# Side-chain substitutions in a minibinder against a DUF1579 protein

The target is a DUF1579 domain-containing protein from Bacteroidota, or possibly one domain of it. Its binding site is built mostly from strands, with hydrophobic side chains among charged ones, and includes a few loops.

Target sequence: METIETSNFSKLIGIWVTKGTVLPDHAELIGIDTYEYILNGNYILHKADVKMGNERSQTFEIISLANTSLANTTKRAKMQYYNTKGKSGSMTGYLTKNIFKIRSTTMKFEGKFNDESTELIGKWFLKENDKWINFIDLKLKKQKESV

Starting minibinder, 75 residues: MTREEDEKRRARNLTDEQVRQMQQRLRLAEELYREDENGNPDAPLPASPGAQGAILLIIIRYMRRVLRYVREMRQ

Computed backbone of the complex, before any changes:
């Protein structure tokens, strides 16, 4: 039985320092993204802690394999979030050897890992009509130990 | 320098085109966020692949402040 631990998503595990720029004025944001196994390795807990100037925001989500019997089950995951208003929702993540994509109806992320899986460079997009507009560029660097 | 001073400086340096682009991005982001606050079931947002919710909220607040400063400087 395939698990999230044996999937492509295992390369996310660790602590990442995140640096981003907000378009069009290139304001900088910084953050920490952590991914850790929970519940006997059946899920990944992802926490994001993002700061821009003195303003800080935090989110978390639970990542599990997309439970389809057909194909590419190790490449696809369901990402379930929970917000401060008691609402929840989901997105689908896709992670191949080096390509990481996350998609919803109104936003998407597209990114690429380096060969060592120690850096992830990507972009967030907002949808306007039938066009995707890039509004954030991101670079994540994996850390080897806790700070 | 404070956040406010830095953001006012940024607002002073925006071109008209950059202001229009920022207004567009803010409108799009607010539609996503505002639907969640006003009628949550009809908006599947914030979808949260990682920092999506956190990033969107920070950016909305940032752009609102910068565009307010632009408006104030034009008075």
């Amino acid at each position: 039985m395939e698990t999230i631990e044996t999937s492509n998503f295992s390369k996310l595990i660790g602590i990442w320092v995140t640096k981003g720029t907000v378009l069009p004025d290139h304001a900088e944001l910084i953050g920490i993204d952590t991914y850790e196994y929970i519940l006997n390795g059946n899920y990944i807990l992802h926490k994001a802690d993002v700061k821009m100037g003195n303003e800080r925001s935090q989110t978390f989500e639970i990542i599990s394999l997309a439970n389809t019997s057909l194909a590419n089950t190790t490449k696809r995951a369901k990402m379930q979030y929970y917000n401060t208003k008691g609402k929840s929702g989901s997105m689908t993540g896709y992670l191949t050897k080096n390509i990481f994509k996350i998609r919803s109806t109104t936003m998407k992320f597209e990114g690429k890992f380096n060969d060592e899986s120690t850096e992830l460079i990507g972009k967030w997009f907002l949808k306007e009509n039938d066009k995707w507009i890039n509004f954030i560029d991101l670079k994540l660097k994996k850390q080897k130990e806790s700070v | 320098m404070t956040r406010e001073e830095d953001e006012k400086r940024r607002a002073r340096n925006l071109t008209d085109e950059q202001v229009r682009q920022m207004q567009q991005r803010l409108r799009l982001a607010e539609e996503l966020y505002r639907e969640d606050e006003n009628g949550n079931p009809d908006a599947p947002l914030p979808a949260s692949p990682g920092a999506q919710g956190a990033i969107l909220l920070i950016i909305i607040r940032y752009m609102r402040r910068v565009l307010r400063y632009v408006r104030e400087m034009r008075q």

The binder's second helix lies against target Pro24, Leu126 and Glu128. A long loop then crosses target Tyr81, Met91 and Trp124, and the third helix covers target Val22, Val50 and Met52.

All structures and outcomes here come from computation, not measurement. Substitutions are always in the binder, and each mutant is compared with the template, the best design so far.

## Gln24Arg and Gly50Asn

Together, Gln24Arg and Gly50Asn are computed to be unfavorable. In the template, Gln24 hydrogen-bonds to target Glu128, and the Gly50 backbone to target Thr59 and Glu61. The mutant cannot be placed reliably. A side chain at position 50 may crowd the loop, but either substitution could be responsible.

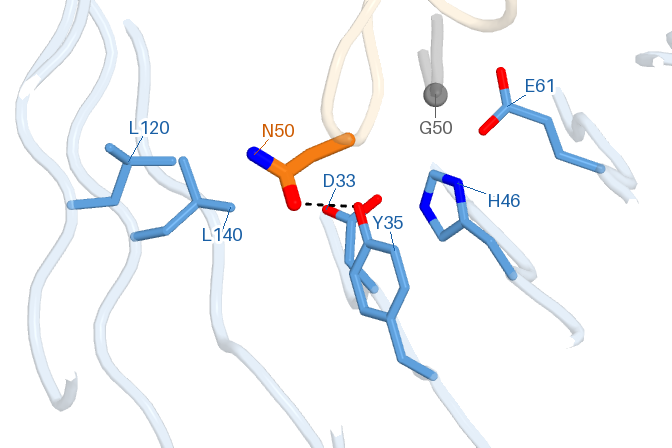
Gly50Asn near target Asp33, Tyr35 and Glu61, with the old residue in gray, the new in orange and target residues in blue. Each close-up shows one of several predicted models, with close polar atoms joined by dashes; some don't hold up in repeat predictions, and the text doesn't count them.

## Gln21Val

Gln21Val is computed to be unfavorable. Binder Gln21 rests against target Pro24, and the mutant gives no dependable structure for comparison. Valine branches close to the backbone and suits helices poorly, which may unsettle the second helix. The starting design remains the template.

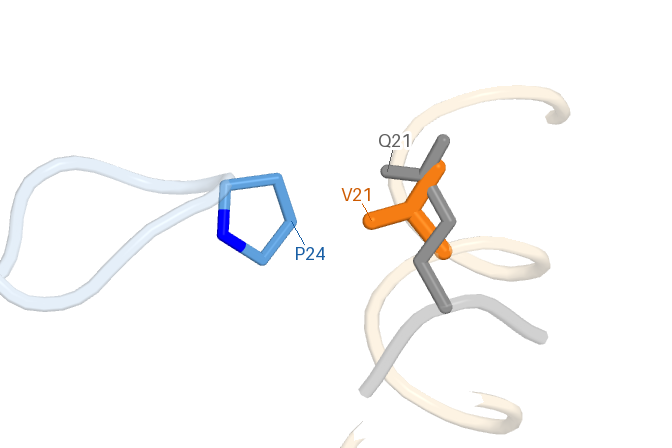
Gln21Val beside target Pro24.

## Ile58Pro and Met63Tyr

The pairing of Ile58Pro with Met63Tyr is computed to be strongly favorable, and it becomes the template. Binder Ile58 touches target Lys51, Met52 and Glu55 through Ser57, whereas proline keeps only Glu55. Binder Met63 merely grazes target Val22 and Leu23, but tyrosine settles against Val22 and hydrogen-bonds to the Leu23 backbone. Elsewhere, binder Arg10 gains a salt bridge to target Asp25, and binder Leu56 meets target Phe135.

A ring with a polar tip plausibly suits a hydrophobic spot beside exposed backbone, while proline usually disrupts helices. Still, neither substitution is tested alone, so the credit belongs to the pair.

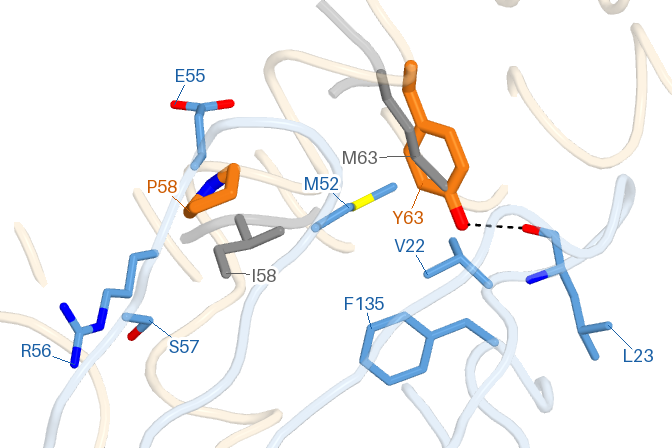
Ile58Pro and Met63Tyr with target Val22, Leu23, Met52 and Glu55.

## Ala43Lys and Ala51Gln

Ala43Lys with Ala51Gln is computed to be strongly unfavorable. Binder position 43 loses its faint contact with target Asn83. Binder Ala51 fits against target Ala48 and Val50, while glutamine reaches Thr18, Val50 and Leu138. The backbone hydrogen bond from binder Pro49 to target Trp124 disappears, suggesting that the longer side chains displace the loop.

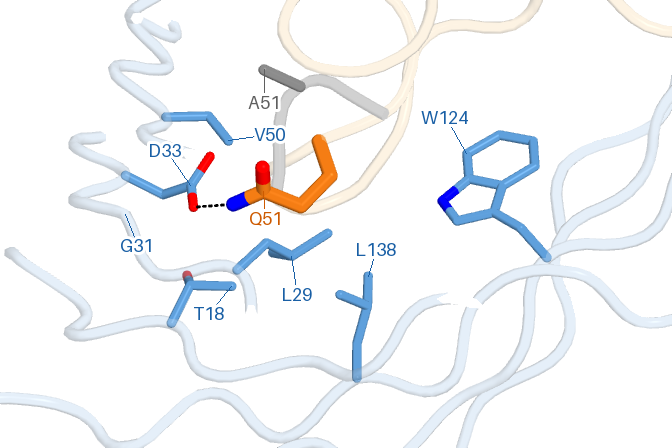
Ala51Gln among target Thr18, Val50 and Leu138.

## Ile59Phe

On its own, Ile59Phe is computed to be highly unfavorable. Binder Ile59 nestles among target Val22, Met52 and Ile136, and the mutant has no trustworthy placement. Both side chains are hydrophobic, so the likely problem is the ring's size and shape.

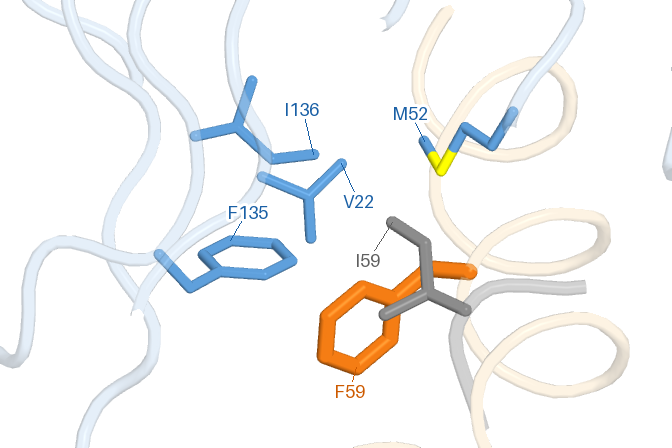
Ile59Phe with target Val22, Met52, Phe135 and Ile136.

## Leu28Tyr and Arg65Ala

Combining Leu28Tyr and Arg65Ala is computed to be very unfavorable. Binder Leu28 lies against target Leu126, Glu128 and Ile133, while binder Arg65 only brushes target Glu55 in this template. The mutant's arrangement is uncertain. Crowding by tyrosine is plausible, though unproven.

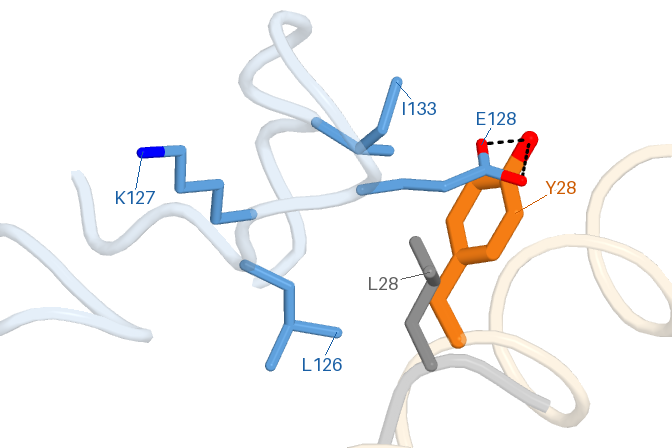
Leu28Tyr near target Leu126, Glu128 and Ile133.

## Pro58Asn and Ile59Val

The mutant carrying Pro58Asn and Ile59Val is computed to be strongly unfavorable. Where proline simply touches target Glu55, asparagine hydrogen-bonds to that residue's backbone and to target Ser57. Valine keeps target Val22 and meets Phe135, but gives up Met52 and Ile136. The new hydrogen bonds may fail to repay this lost hydrophobic packing.

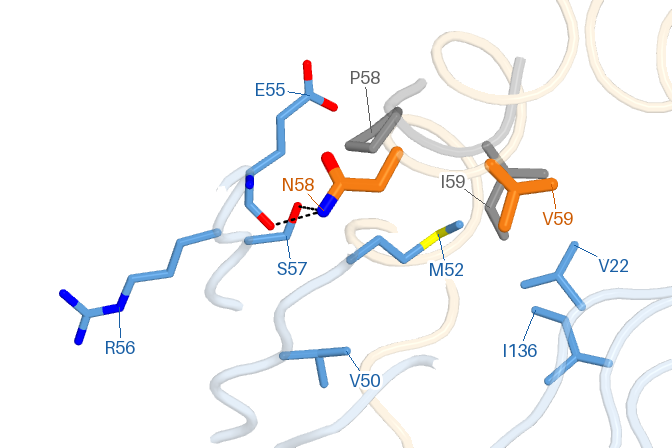
Pro58Asn and Ile59Val with target Val22, Met52, Glu55 and Ser57.

## Gln52Pro

Gln52Pro is computed to be favorable and is carried forward into the template. Glutamine touches target Trp124, Ile136 and Leu138, while proline sits against Met107 and Trp124. Binder Arg25 also gains contact with target Leu23, and binder Pro44 with target Lys87 and Ser88. Proline probably helps by removing an amide from hydrophobic surroundings and stiffening the loop just before the third helix.

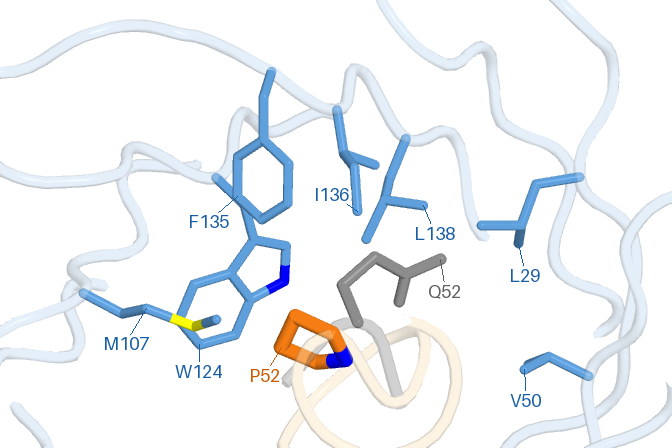
Gln52Pro near target Met107, Trp124, Ile136 and Leu138.

## Ser48Lys and Pro58Tyr

Ser48Lys plus Pro58Tyr is computed to be unfavorable by a wide margin. Binder Ser48 hydrogen-bonds to target Glu61, and binder Pro58 touches target Glu55. Both replacements are much larger and may not fit, but without a reliable mutant structure the cause stays open.

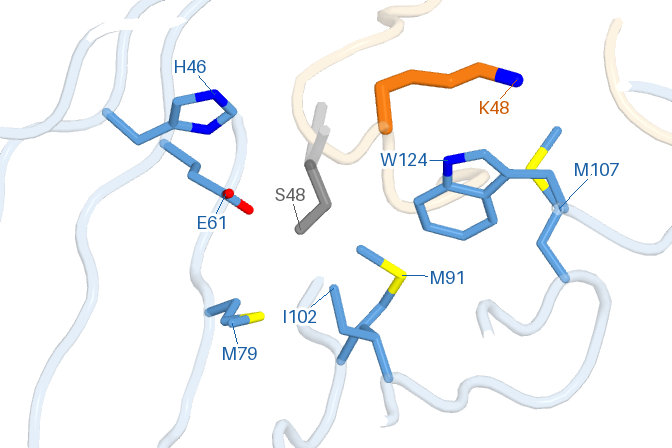
Ser48Lys laid onto the template's pose, near target Glu61, Met91 and Trp124.

## Ile55Thr and Tyr63Val

Jointly, Ile55Thr and Tyr63Val are computed to be highly unfavorable. Binder Ile55 covers target Leu29 and Val50 through Met52, while binder Tyr63 engages target Val22 and Leu23. The new contacts cannot be assigned. Threonine offers less hydrophobic surface and valine cannot form a side-chain hydrogen bond, so both may contribute.

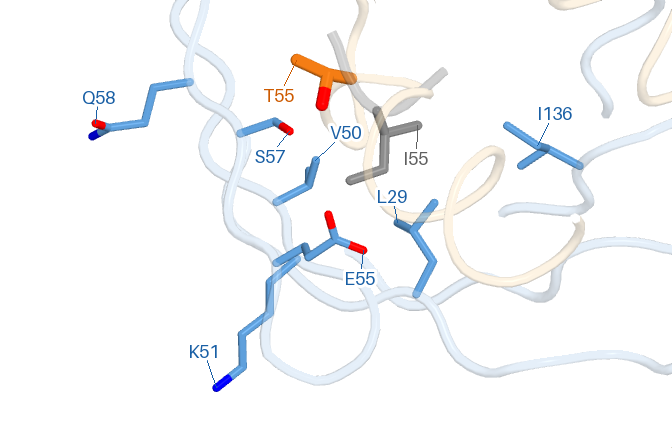
Ile55Thr laid onto the template's pose, near target Leu29, Val50 and Lys51.

## Met22Gly and Ile59Val

Met22Gly with Ile59Val is computed to be strongly unfavorable. Binder Met22 leans on target Pro24 and Asp25, whereas glycine scarcely reaches Pro24. Valine retains target Val22 and Met52 but loses Phe135 and Ile136. The salt bridge from binder Arg10 to target Asp25 also goes. Thinner packing at both sites is a likely explanation.

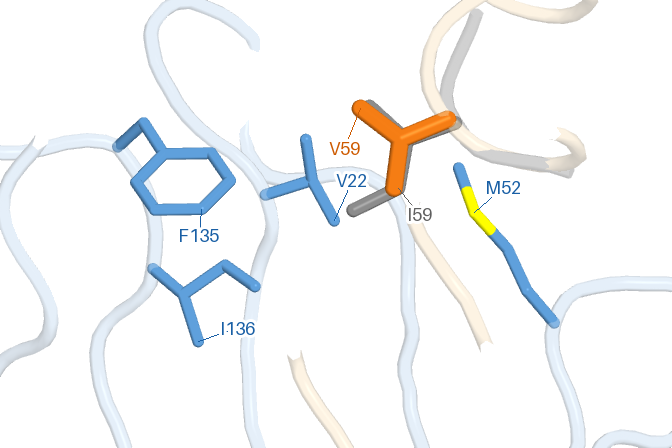
Ile59Val among target Val22, Met52, Phe135 and Ile136.

## Pro58His

Pro58His is computed to be roughly neutral, so the template keeps proline. Histidine preserves the contact with target Glu55 and adds a hydrogen bond to Ser57, while the binder's loop trades some contacts for others. Proline is apparently not essential here, and an extra hydrogen bond need not improve a design.

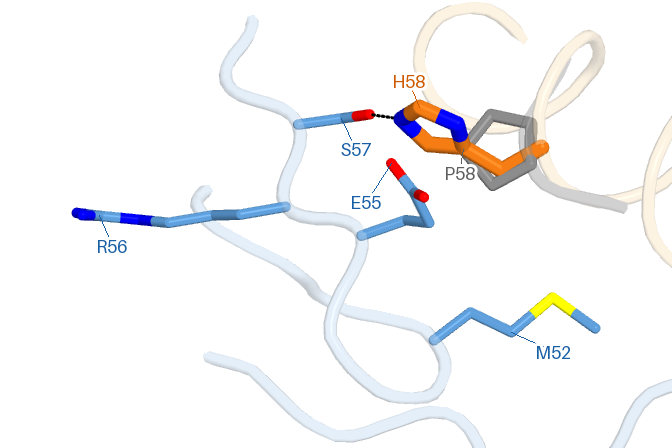
Pro58His beside target Glu55 and Ser57.

## Gln24Arg and Pro44Ala

The combination of Gln24Arg and Pro44Ala is computed to make little difference and is not retained. Arginine turns a hydrogen bond with target Glu128 into a salt bridge, but approaches the like charge of target Lys131, which may cancel the benefit. Alanine keeps target Tyr81, Asn83 and Ser88, exchanging Lys87 for Tyr82. This tolerance of Gln24Arg casts suspicion on Gly50Asn in the first mutant, although the templates differ.

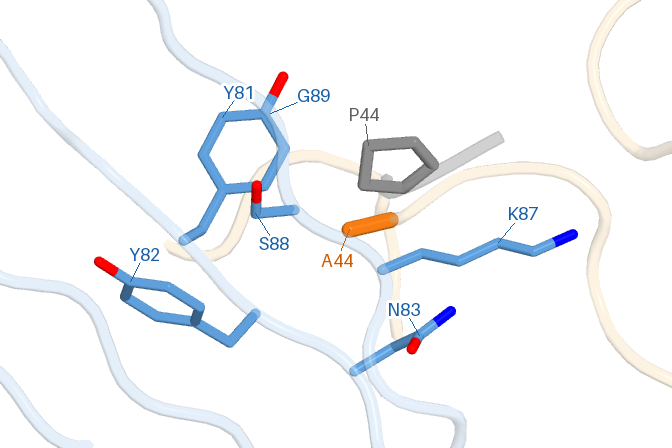
Pro44Ala with target Tyr81, Tyr82, Asn83 and Ser88.

## Pro52Phe

Pro52Phe is computed to be unfavorable. Phenylalanine keeps target Met107 and Trp124 and adds Leu126, Phe135 and Ile136. However, binder Ile55 loses target Lys51, and binder Leu56 loses target Met107. The ring may win its contacts at its neighbors' expense, and it lacks proline's backbone restraint.

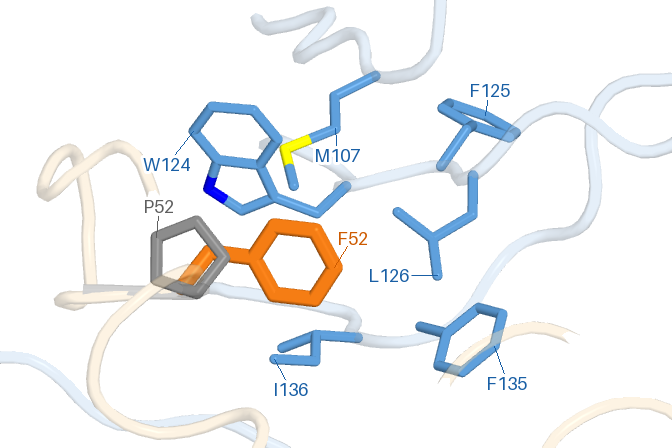
Pro52Phe among target Met107, Trp124, Leu126 and Phe135.

## Leu28Phe and Ile59Val

Pairing Leu28Phe with Ile59Val is computed to be very unfavorable. Phenylalanine keeps target Glu128 but loses leucine's hydrophobic partners, Leu126 and Ile133. Valine again falls short of target Phe135 and Ile136. Shape seems to matter even when a side chain stays hydrophobic, though the two effects cannot be separated.

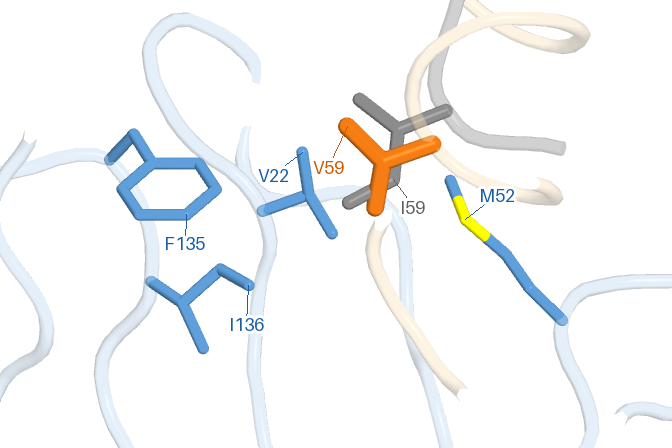
Ile59Val facing target Val22, Met52, Phe135 and Ile136.

## Ile55Phe

By itself, Ile55Phe is computed to be unfavorable. The ring holds target Leu29 and Val50 but loses Lys51 and Met52, and binder Ala51 parts from target Val50. Branched isoleucine probably follows this strand surface better than a flat ring does.

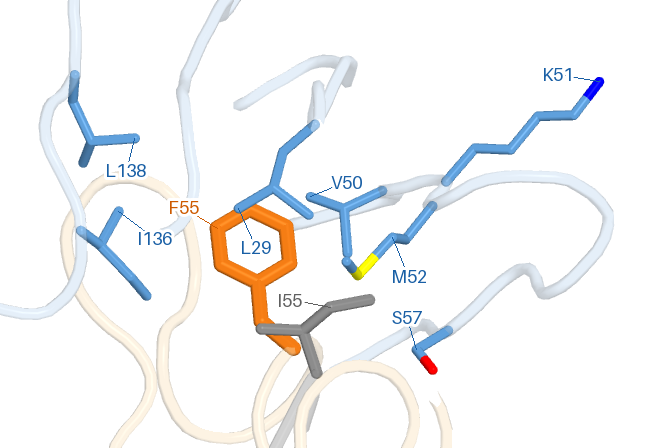
Ile55Phe near target Leu29, Val50, Lys51 and Met52.

## Leu45Ile and Ser48Lys

Leu45Ile together with Ser48Lys is computed to be unfavorable. Binder position 45 goes from skimming target Tyr81 to touching Asn83. Lysine might be expected to pair with target Glu61, yet it abandons serine's hydrogen bond there and lies against target Met91, Ile102 and Trp124. Placing a charge among these hydrophobic residues is probably costly. Binder Asp36 also loses its salt bridge to target Lys85.

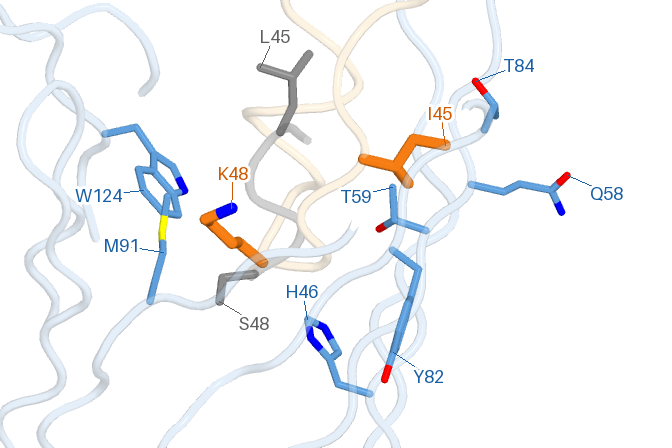
Leu45Ile and Ser48Lys with target Tyr82, Met91 and Trp124.

## Arg25Leu and Leu45Met

Arg25Leu and Leu45Met are computed to be about neutral together, leaving the template unchanged. Leucine keeps arginine's packing against target Leu23, Ile133 and Phe135, without its hydrogen bond to the Asn134 backbone. Methionine makes fuller contact with target Tyr81. Gains and losses may simply balance.

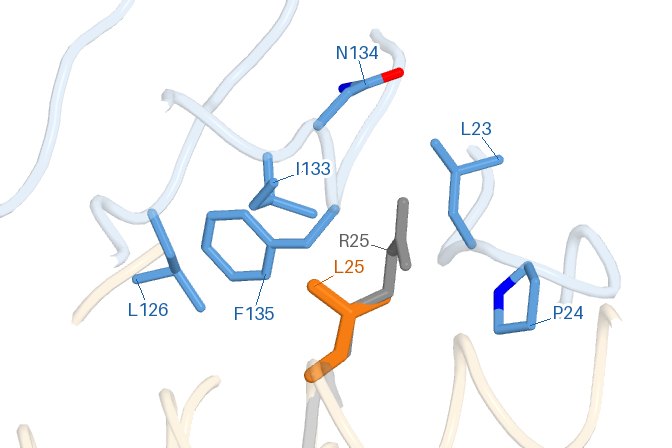
Arg25Leu near target Leu23, Ile133, Asn134 and Phe135.

## Pro44Ala and Tyr62Val

The mutant with Pro44Ala and Tyr62Val is computed to be strongly unfavorable. Binder Tyr62 hydrogen-bonds to target Asp25 and touches Ala27 and Met52, whereas valine reaches only Met52. Alanine here keeps just target Tyr81. Because Pro44Ala is tolerated alongside Gln24Arg, losing tyrosine is the likelier cause.

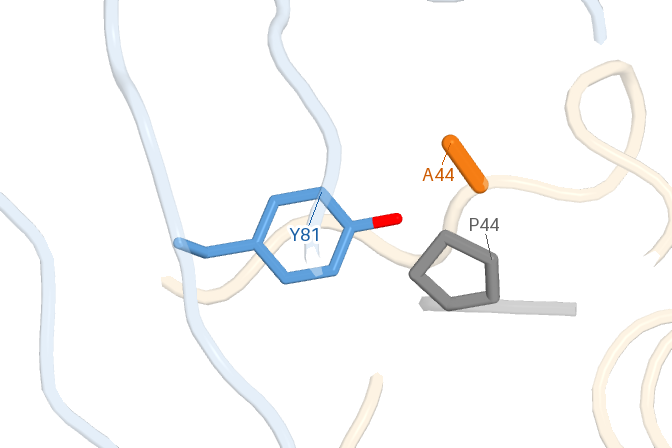
Pro44Ala beside target Tyr81, with the template laid onto the mutant's pose.

## The resulting design

The best design carries Gln52Pro, Ile58Pro and Met63Tyr. Relative to the start it is computed to be strongly favorable, and its interface is predicted with confidence.

Final sequence: MTREEDEKRRARNLTDEQVRQMQQRLRLAEELYREDENGNPDAPLPASPGAPGAILLPIIRYYRRVLRYVREMRQ

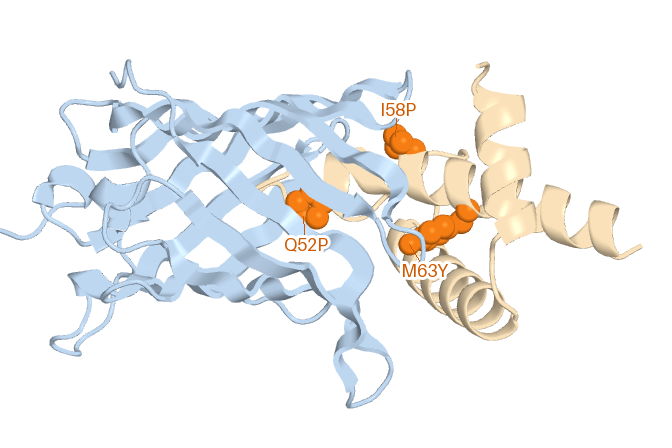
The final complex, with the target pale blue, the binder pale orange and the Gln52Pro, Ile58Pro and Met63Tyr side chains as orange spheres.

## What this target wants from a binder

The predictions favor closely fitted aliphatic side chains over the target's hydrophobic strands: binder Ile55 on target Leu29 and Val50, and binder Ile59 among target Val22, Met52, Phe135 and Ile136. Phenylalanine is disfavored at both positions, and every pair containing Ile59Val fares much worse. At binder position 52, compact proline against target Met107 and Trp124 is preferred to glutamine or phenylalanine.

Evidence from paired substitutions is less direct. It supports tyrosines at binder positions 62 and 63, which combine packing with hydrogen bonds to target Asp25 and Leu23. It also supports binder Leu28 against target Leu126 and Ile133, and small binder loop residues at Ser48, Gly50 and Ala51, with serine bonded to target Glu61. Binder positions 24, 25, 44, 45 and 58 each accept an alternative in at least one setting.

Overall, the predictions favor preserving this fit, and avoiding bulk in the tight loop, charge against hydrophobic patches and the trimming of well-packed side chains.